# Mutational analysis of a minibinder against a Tat pathway signal sequence domain-containing protein

The target was a Tat pathway signal sequence domain-containing protein from Alphaproteobacteria.

Target sequence: MPSRLPCPRSNTVASLALAAATFCASVSSASAEDAKPGTINLELNALQDSDKGCRIAFVVENGLGHDIGKAAYEIALFDKEGMVERLMVLDFQELPAAKTKVRRFDLADAKCGAIGRVLVNDASACDGDGIEAGACIARLNPTTRSSVAFGK

Starting binder sequence: QLSPEEERDIMLQLLSRVRKILLKEGASEEEIHDALKELNQFARDNPGKSSKEAAEFYINLIEKKFKLSPKLQKELDKVKKRYGIPSSQ

The two are predicted to dock like this:
Amino acid sequence: MPSRLPCPRSNTVASLALAAATFCASVSSASAEDAKPGTINLELNALQDSDKGCRIAFVVENGLGHDIGKAAYEIALFDKEGMVERLMVLDFQELPAAKTKVRRFDLADAKCGAIGRVLVNDASACDGDGIEAGACIARLNPTTRSSVAFGK
Amino acid sequence: QLSPEEERDIMLQLLSRVRKILLKEGASEEEIHDALKELNQFARDNPGKSSKEAAEFYINLIEKKFKLSPKLQKELDKVKKRYGIPSSQ
């Protein structure tokens, strides 16, 4: 019996096809922090139908290096056929530097299952000392943990 | 000769700019959203119609539902030019 080494491989879901590393783990994830230097990281975290319509949760991290006293975005919701179903401004309020916040919004008269895509169309507010005009949209990094596409 | 992506962008810009103008001129969010719901109903009822035809429907709807300030008319005219829609009734 070769007792030498059985690294139980491939059990892991595609996780780490580490480049030629024959380790199981240790290293891992050093790889990716998807947060880019100098970005606002905005994650579409969840959508859940409710009595008030569709509740959308975002996780937002201000990576711009300066406090933002008010951040607000014009958001377009597209239906599954690609038409704009709704435009609205979502107020994310203050976003302190390097802080992660969760913001939830109730979209009246909407069904989460009817949303095909979410787009950040513009930043309607981006206020803060040291924040350049247009930075909140130009340095926005949208991601999604849901089945709904999210971008800018 | 517009690509499909350019057509979708023109529609989104139309909706966004009209919304901003109407809000500034005193229209309610509900009135503006109702107009968008009518456009969406038009699209569902007419699945073979183009983005240009949808834009024409929306422009005509806005011209009917709201007062046409000079600023609003200018923005609608820009979109008509981009799609090659005759200026008119």

All structures and binding changes reported here were predicted computationally, and none was measured.

## 1. Variant K20T

The K20T mutation was predicted to weaken binding relative to the starting design, which served as the first baseline. Lys20, on binder helix 1, had formed a salt bridge with target Asp122. The short, neutral threonine only grazed target Glu74, so the lost charge pair probably explained the decline.

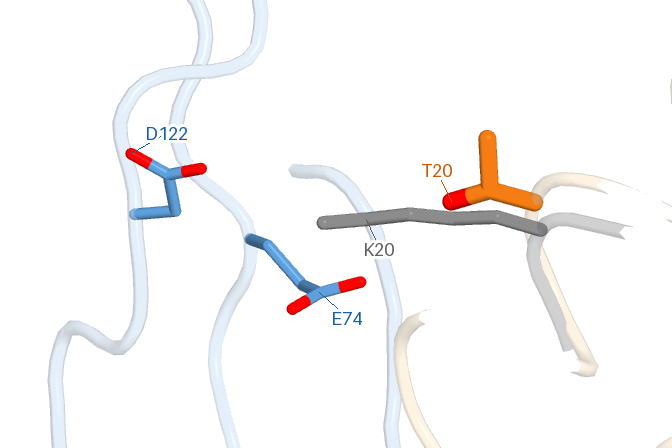
Close-up of K20T with target Glu74 and Asp122, showing the old side chain in gray, the new one in orange and target residues in blue. In every panel, a dashed line is a polar contact in that particular model; the text counts only contacts that most of the models share.

## 2. Variant H33N+L36E+N40I

The H33N+L36E+N40I form was predicted to grip the target far less tightly. On binder helix 2, His33 had rested against target Arg86, Leu36 had lain along target Val84, Glu85 and Arg86, and Asn40 had hydrogen-bonded to the target backbone at Val84. The variant could not be placed reliably on the target. Putting a carboxylate at a hydrophobic contact and removing a hydrogen-bonding amide were both plausible causes.

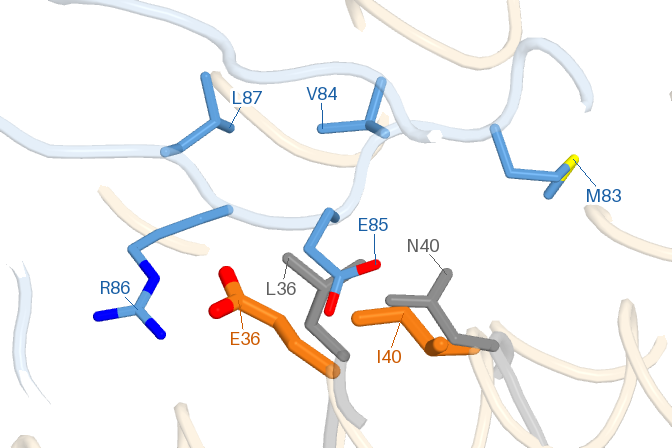
L36E and N40I near target Val84, Glu85 and Arg86, with the variant laid onto the earlier design's pose.

## 3. Variant K20E

With K20E in place, predicted binding was weaker than for the baseline. The salt bridge to target Asp122 disappeared, and the glutamate made no lasting contact, although binder Asn40 gained a hydrogen bond to target Glu85. Together with K20T, this suggested that the acidic patch of target Glu74 and Asp122 favored a positive partner.

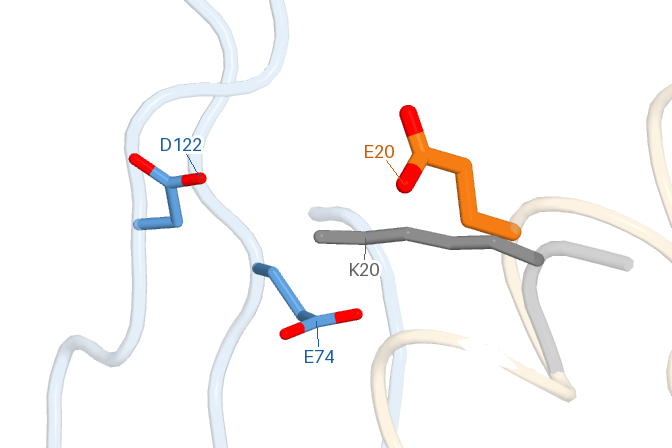
Close-up of K20E with target Glu74 and Asp122.

## 4. Variant H33D+N40P

Introduced into the baseline, H33D+N40P loosened predicted binding. Binder Asp33 gave up the histidine's contact with target Arg86 and merely brushed target Leu87. Binder Pro40 sat against target Glu85 but could not donate the hydrogen bond to the Val84 backbone, and proline may also have strained the helix. Elsewhere, binder Leu36 reached target Leu87, while binder Arg8 met target Phe78 and came close to the like charge of target Arg117.

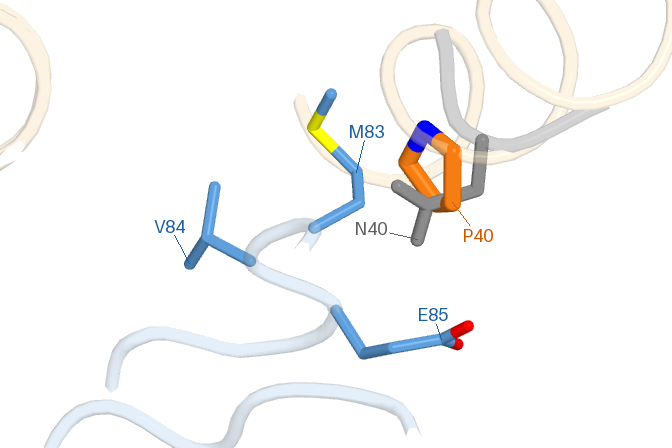
Close-up of N40P with target Met83, Val84 and Glu85.

## 5. Variant L12Q+S16A

For L12Q+S16A, the prediction was a large loss of binding. On binder helix 1, Leu12 had contacted target Asn121, and Ser16 had hydrogen-bonded to target Glu74 and Asn121. No dependable binding arrangement emerged for the variant. A polar glutamine may have been poorly suited to the nearby hydrophobic target residues, including Phe78 and Leu87, but its effect could not be separated from the loss of the serine hydroxyl.

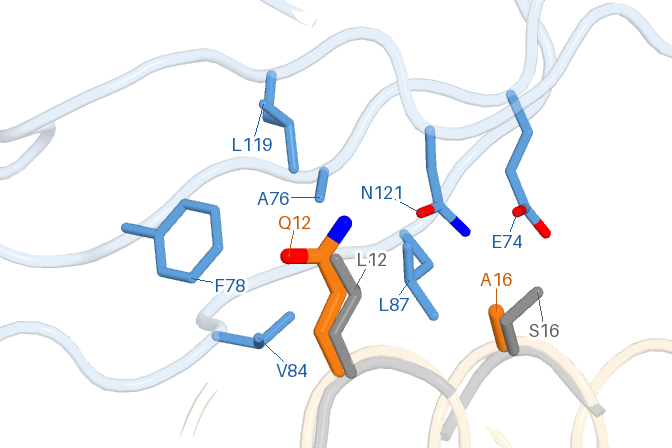
L12Q and S16A near target Glu74, Phe78, Leu87 and Asn121, with the variant laid onto the earlier design's pose.

## 6. Variant L12M+L36Q+N40R

The L12M+L36Q+N40R form was modelled as holding the target far less tightly. Binder Met12 kept the contact with target Asn121 and added target Ala76 and Leu87. Binder Gln36 exchanged the leucine's packing for a hydrogen bond to the target backbone at Leu87.

Binder Arg40 lost the hydrogen bond to target Val84 and lay against target Glu85 and the positively charged Arg86. Binder Arg8 again approached target Arg117, and target Leu87 gained contact with binder Leu15 while losing binder Arg19. Charge repulsion and lost helix 2 packing may have outweighed the new contacts.

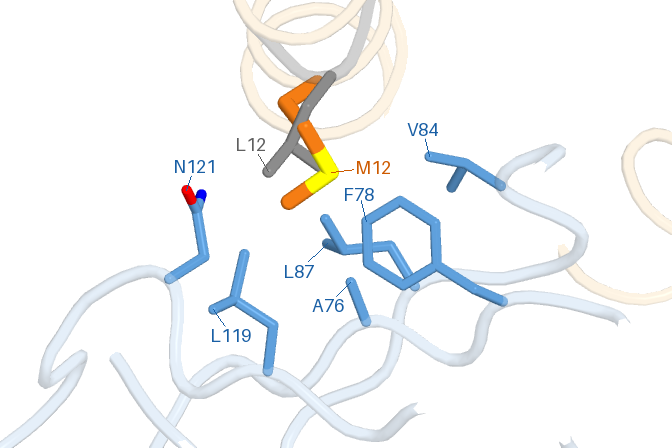
Close-up of L12M with target Ala76, Phe78, Val84, Leu87 and Asn121.

## 7. Variant L12E+L39R

With L12E+L39R in place, computed binding was far weaker than for the baseline. Binder Leu12 had touched target Asn121, whereas Leu39 on binder helix 2 had made no persistent target contact. The variant's position on the target was uncertain. Burying a charge at position 12 was a likely penalty, though Arg39 could also have disturbed the binder's own fold.

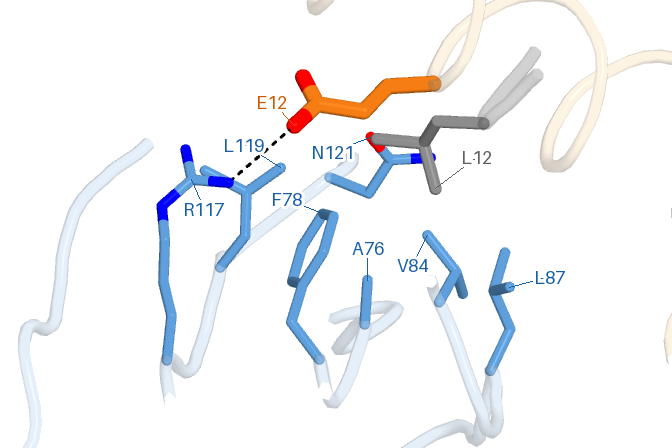
Close-up of L12E with target Ala76, Phe78, Leu87 and Asn121.

## 8. Variant R8Q

Introduced into the baseline, R8Q tightened predicted binding. Arg8, on binder helix 1, had lacked a stable target contact. The glutamine packed against target Phe78 and hydrogen-bonded to the backbone of Gly82 in a target loop. A neutral amide probably also avoided the repulsion from target Arg117 suggested by variants 4 and 6. This variant became the baseline.

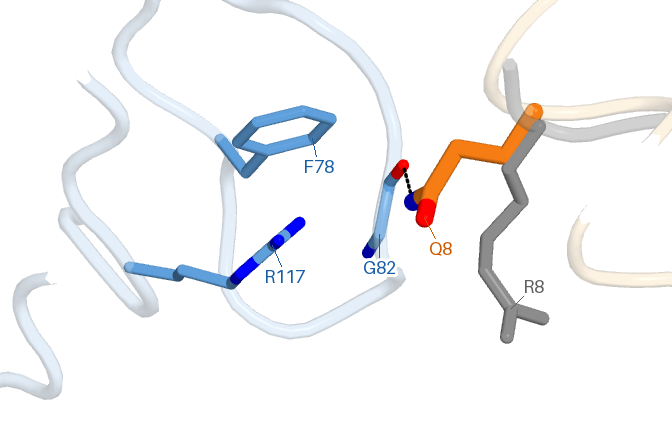
Close-up of R8Q with target Phe78, Gly82 and Arg117.

## 9. Variant H33E

The H33E mutation left predicted binding essentially unchanged. Binder His33 had leaned on target Arg86, but the glutamate formed no lasting contact, despite its complementary charge. Binder Ser16 gained a hydrogen bond to target Asn121, while binder Leu36 lost contact with target Glu85. The histidine therefore appeared dispensable, and the baseline was retained.

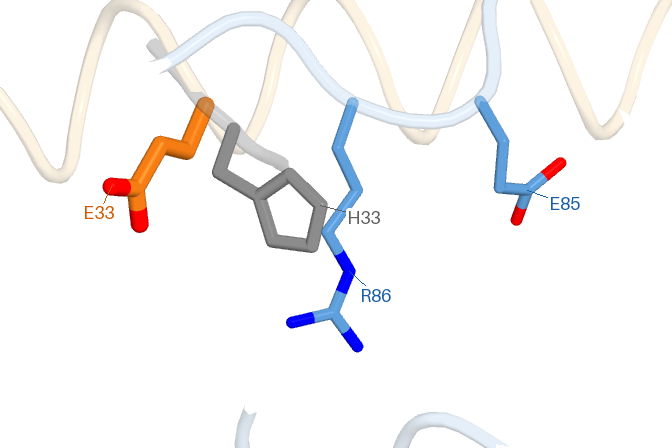
Close-up of H33E with target Glu85 and Arg86.

## 10. Variant H33E+K64R

The H33E+K64R form was expected to grip the target about as tightly as the baseline. Binder position 33 again lost its contact with target Arg86. On binder helix 3, neither Lys64 nor Arg64 engaged the target, consistent with this charge-preserving exchange having little effect. The pair was not adopted.

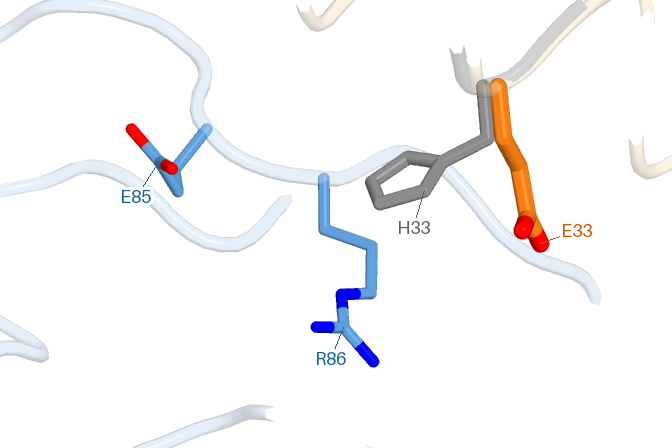
Close-up of H33E with target Glu85 and Arg86.

## 11. Variant S16T

With S16T in place, modelled binding was weaker than for the baseline. Binder Ser16 had hydrogen-bonded to target Glu74, whereas the threonine packed against target Leu87. Binder Lys20 gained a salt bridge to target Glu74, but the hydrogen bond from binder Gln13 to target Asn121 and the contact between binder Leu36 and target Glu85 were lost. The added methyl group may have crowded the site and displaced neighboring interactions.

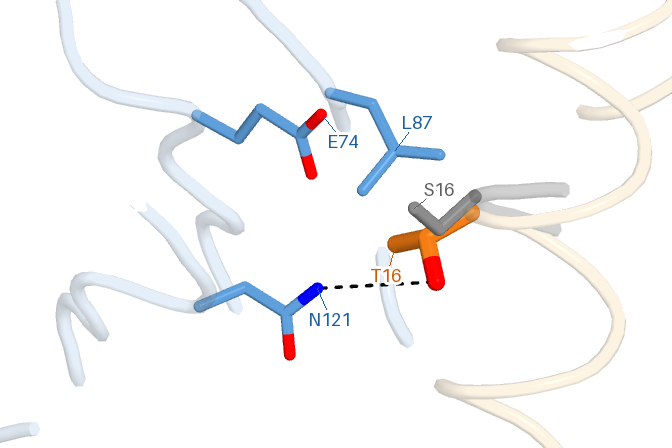
Close-up of S16T with target Glu74, Leu87 and Asn121.

## 12. Variant E31Q+I32F+H33E

Introduced together, E31Q+I32F+H33E tightened predicted binding. On binder helix 2, Ile32 had made no regular target contact, but the larger phenylalanine reached target Leu87. Position 31 remained out of contact, Glu33 lost the histidine's contact with target Arg86, and binder Leu36 lost target Glu85.

Because H33E alone had been neutral, the new hydrophobic contact was the most plausible source of the gain, although I32F was not isolated from E31Q. All three mutations entered the baseline.

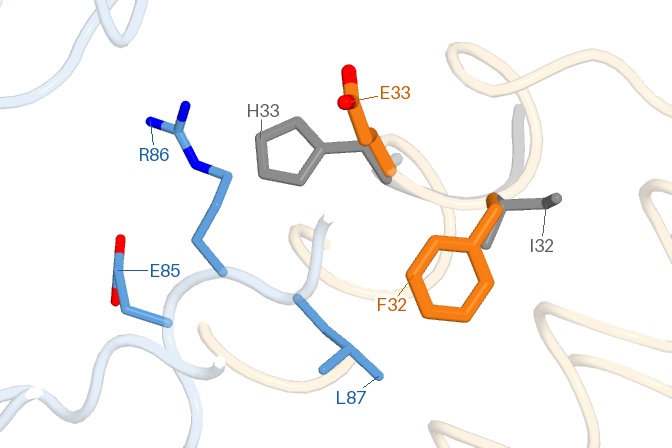
Close-up of H33E and I32F with target Glu85, Arg86 and Leu87.

## 13. Variant Q8M+K20A+K37R

For Q8M+K20A+K37R, the prediction was weakened binding. In the current baseline, binder Gln8 had packed against target Phe78 and hydrogen-bonded to target Arg117 and the Gly82 backbone. Methionine retained only the packing. Binder Ala20 lost the salt bridge to target Asp122, and binder Gln13 lost its hydrogen bond to target Asn121. Binder position 37 stayed out of contact. The combined loss of polar interactions offered a reasonable explanation.

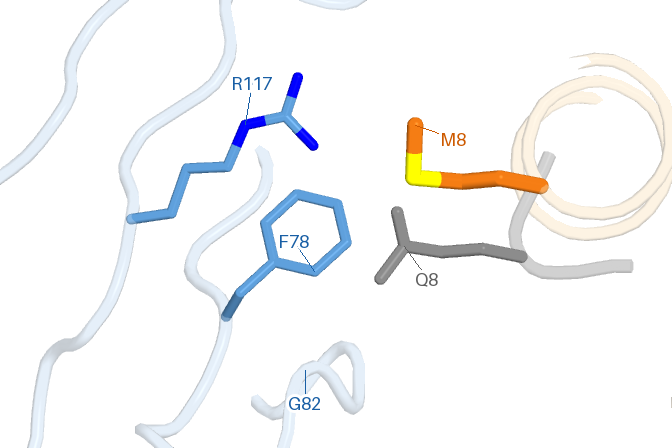
Close-up of Q8M with target Phe78, Gly82 and Arg117.

## 14. Variant E29Q+L72N

The E29Q+L72N form was predicted to grip the target more tightly. On binder helix 2, Glu29 had made no consistent contact, whereas Gln29 hydrogen-bonded to the backbone of Leu87 in a target strand. Unlike a carboxylate, an amide can donate to a backbone carbonyl, which may explain the new bond. Position 72, on binder helix 4, did not touch the target in either form, though an indirect effect remained possible.

Binder Leu12 also gained target Phe78 and Leu87, and binder Asn40 gained target Met83, while binder Gln8 lost its bond to target Gly82. Both mutations were carried into the baseline.

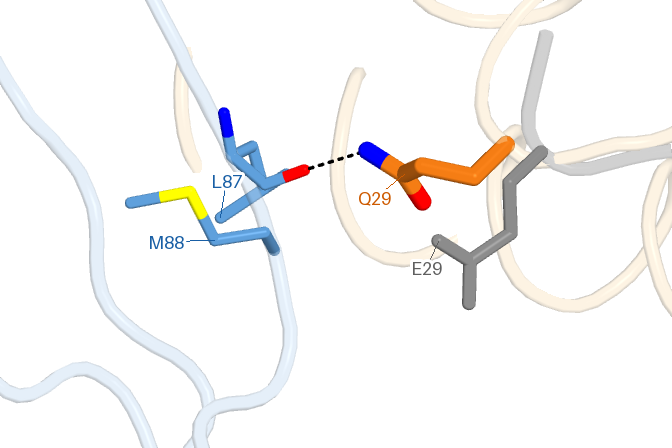
Close-up of E29Q with target Leu87 and Met88.

## 15. Variant L15I+S16A

With L15I+S16A in place, predicted binding was about the same as for the baseline. Binder Ile15 preserved the leucine's contact with target Val84. Binder Ala16 lost the hydrogen bond to target Glu74 and only lightly touched target Glu74, Leu87 and Asn121. Target Arg117 exchanged its hydrogen bond with binder Gln8 for a salt bridge with binder Glu5.

The serine hydroxyl thus seemed replaceable in this context, which pointed toward L12Q as the larger problem in variant 5. The baseline was kept.

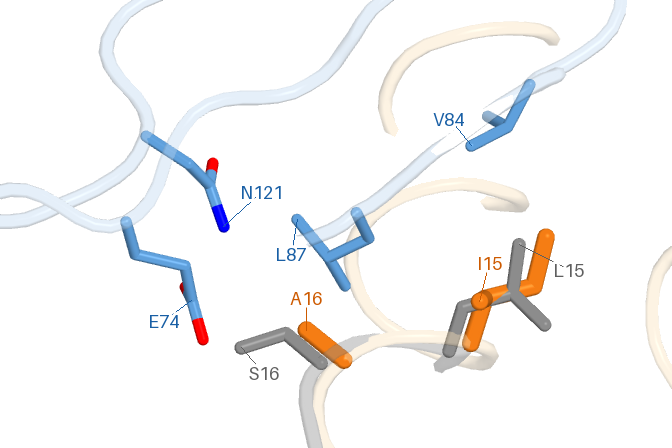
Close-up of S16A and L15I with target Glu74, Val84, Leu87 and Asn121.

## 16. Variant L12D+N40D

Introduced into the baseline, L12D+N40D greatly loosened predicted binding. Binder Leu12 had been nestled among target Ala76, Phe78, Val84, Leu87 and Asn121. Binder Asn40 had touched target Met83 and hydrogen-bonded to the Val84 backbone. No reliable complex was obtained for the variant. The aspartates presumably placed a charge in a largely hydrophobic site and removed a hydrogen-bond donor beside the target loop.

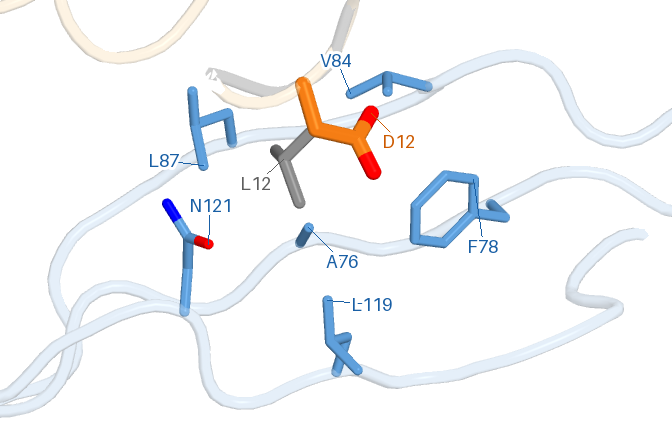
L12D near target Ala76, Phe78, Val84 and Leu87, with the variant laid onto the earlier design's pose.

## 17. Variant S16N+L36W

For S16N+L36W, the prediction was a large loss of binding. The binder shifted on the target, and Asn16 hydrogen-bonded to target Asn121 in place of the serine's partner, Glu74. Binder Trp36 lay against target Glu74 and Leu87, whereas the leucine had contacted target Val84 and Arg86.

Binder Gln8 gained a hydrogen bond to the target backbone at Asp79, and binder Asp9 formed a salt bridge with target Arg117. However, binder Leu12 lost target Ala76, Val84 and Leu87. The larger side chains probably forced the binder out of its better-packed position.

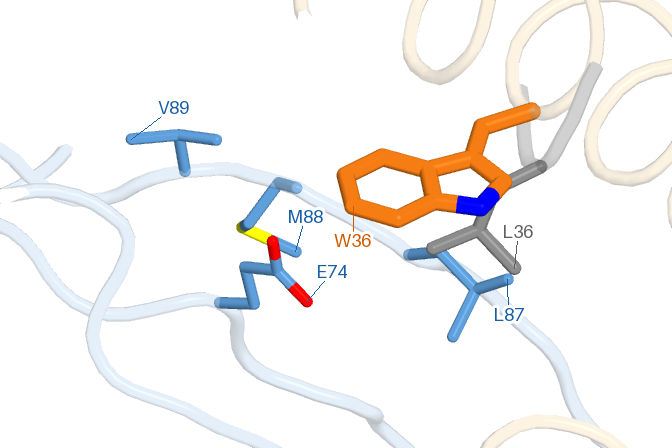
L36W near target Glu74, Leu87, Met88 and Val89, with the old binder laid onto the new pose.

## Final design and target preferences

Variant 14 was the best design overall, carrying R8Q+E29Q+E31Q+I32F+H33E+L72N relative to the start. Its predicted binding was far stronger than that of the starting design, and its interface was modelled with confidence.

Final binder sequence: QLSPEEEQDIMLQLLSRVRKILLKEGASQEQFEDALKELNQFARDNPGKSSKEAAEFYINLIEKKFKLSPKNQKELDKVKKRYGIPSSQ

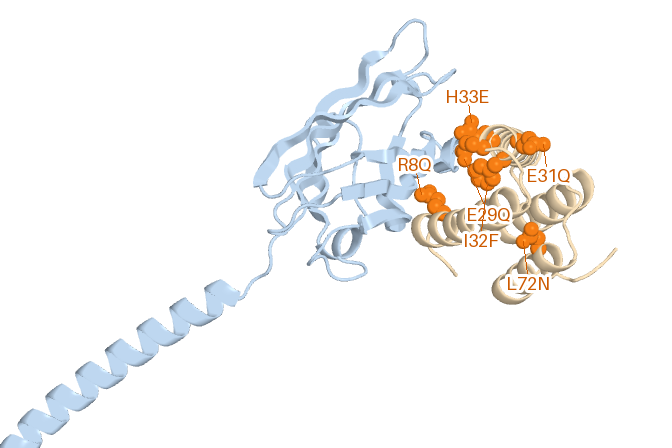
The whole final complex, with the target in pale blue, the binder in pale orange and side chains that differ from the start as orange spheres.

The predictions favored a hydrophobic center formed by binder helices 1 and 2. Binder Leu12 occupied the target patch around Ala76, Phe78, Val84 and Leu87. Binder Leu15 and Leu36 covered target Val84, while binder Phe32 and Arg19 packed against target Leu87. Every variant that replaced Leu12 or Leu36 fared far worse, although each carried other mutations, whereas isoleucine was tolerated at position 15.

Around this center, the predictions favored neutral amides: binder Gln8 at target Arg117, Gln13 at target Asn121, and Gln29 and Asn40 at the target backbone of Leu87 and Val84, respectively. Binder position 16 suited a small residue, serine or possibly alanine. Lysine was preferred at binder position 20, near target Asp122, although its salt bridge was not among the final model's main contacts. Binder position 33 did not require histidine.

The features to avoid, according to the predictions, were polar or charged residues at binder positions 12 and 36, added bulk at 16 and 36, loss of the amide at 40, and positive charges beside target Arg86 or Arg117.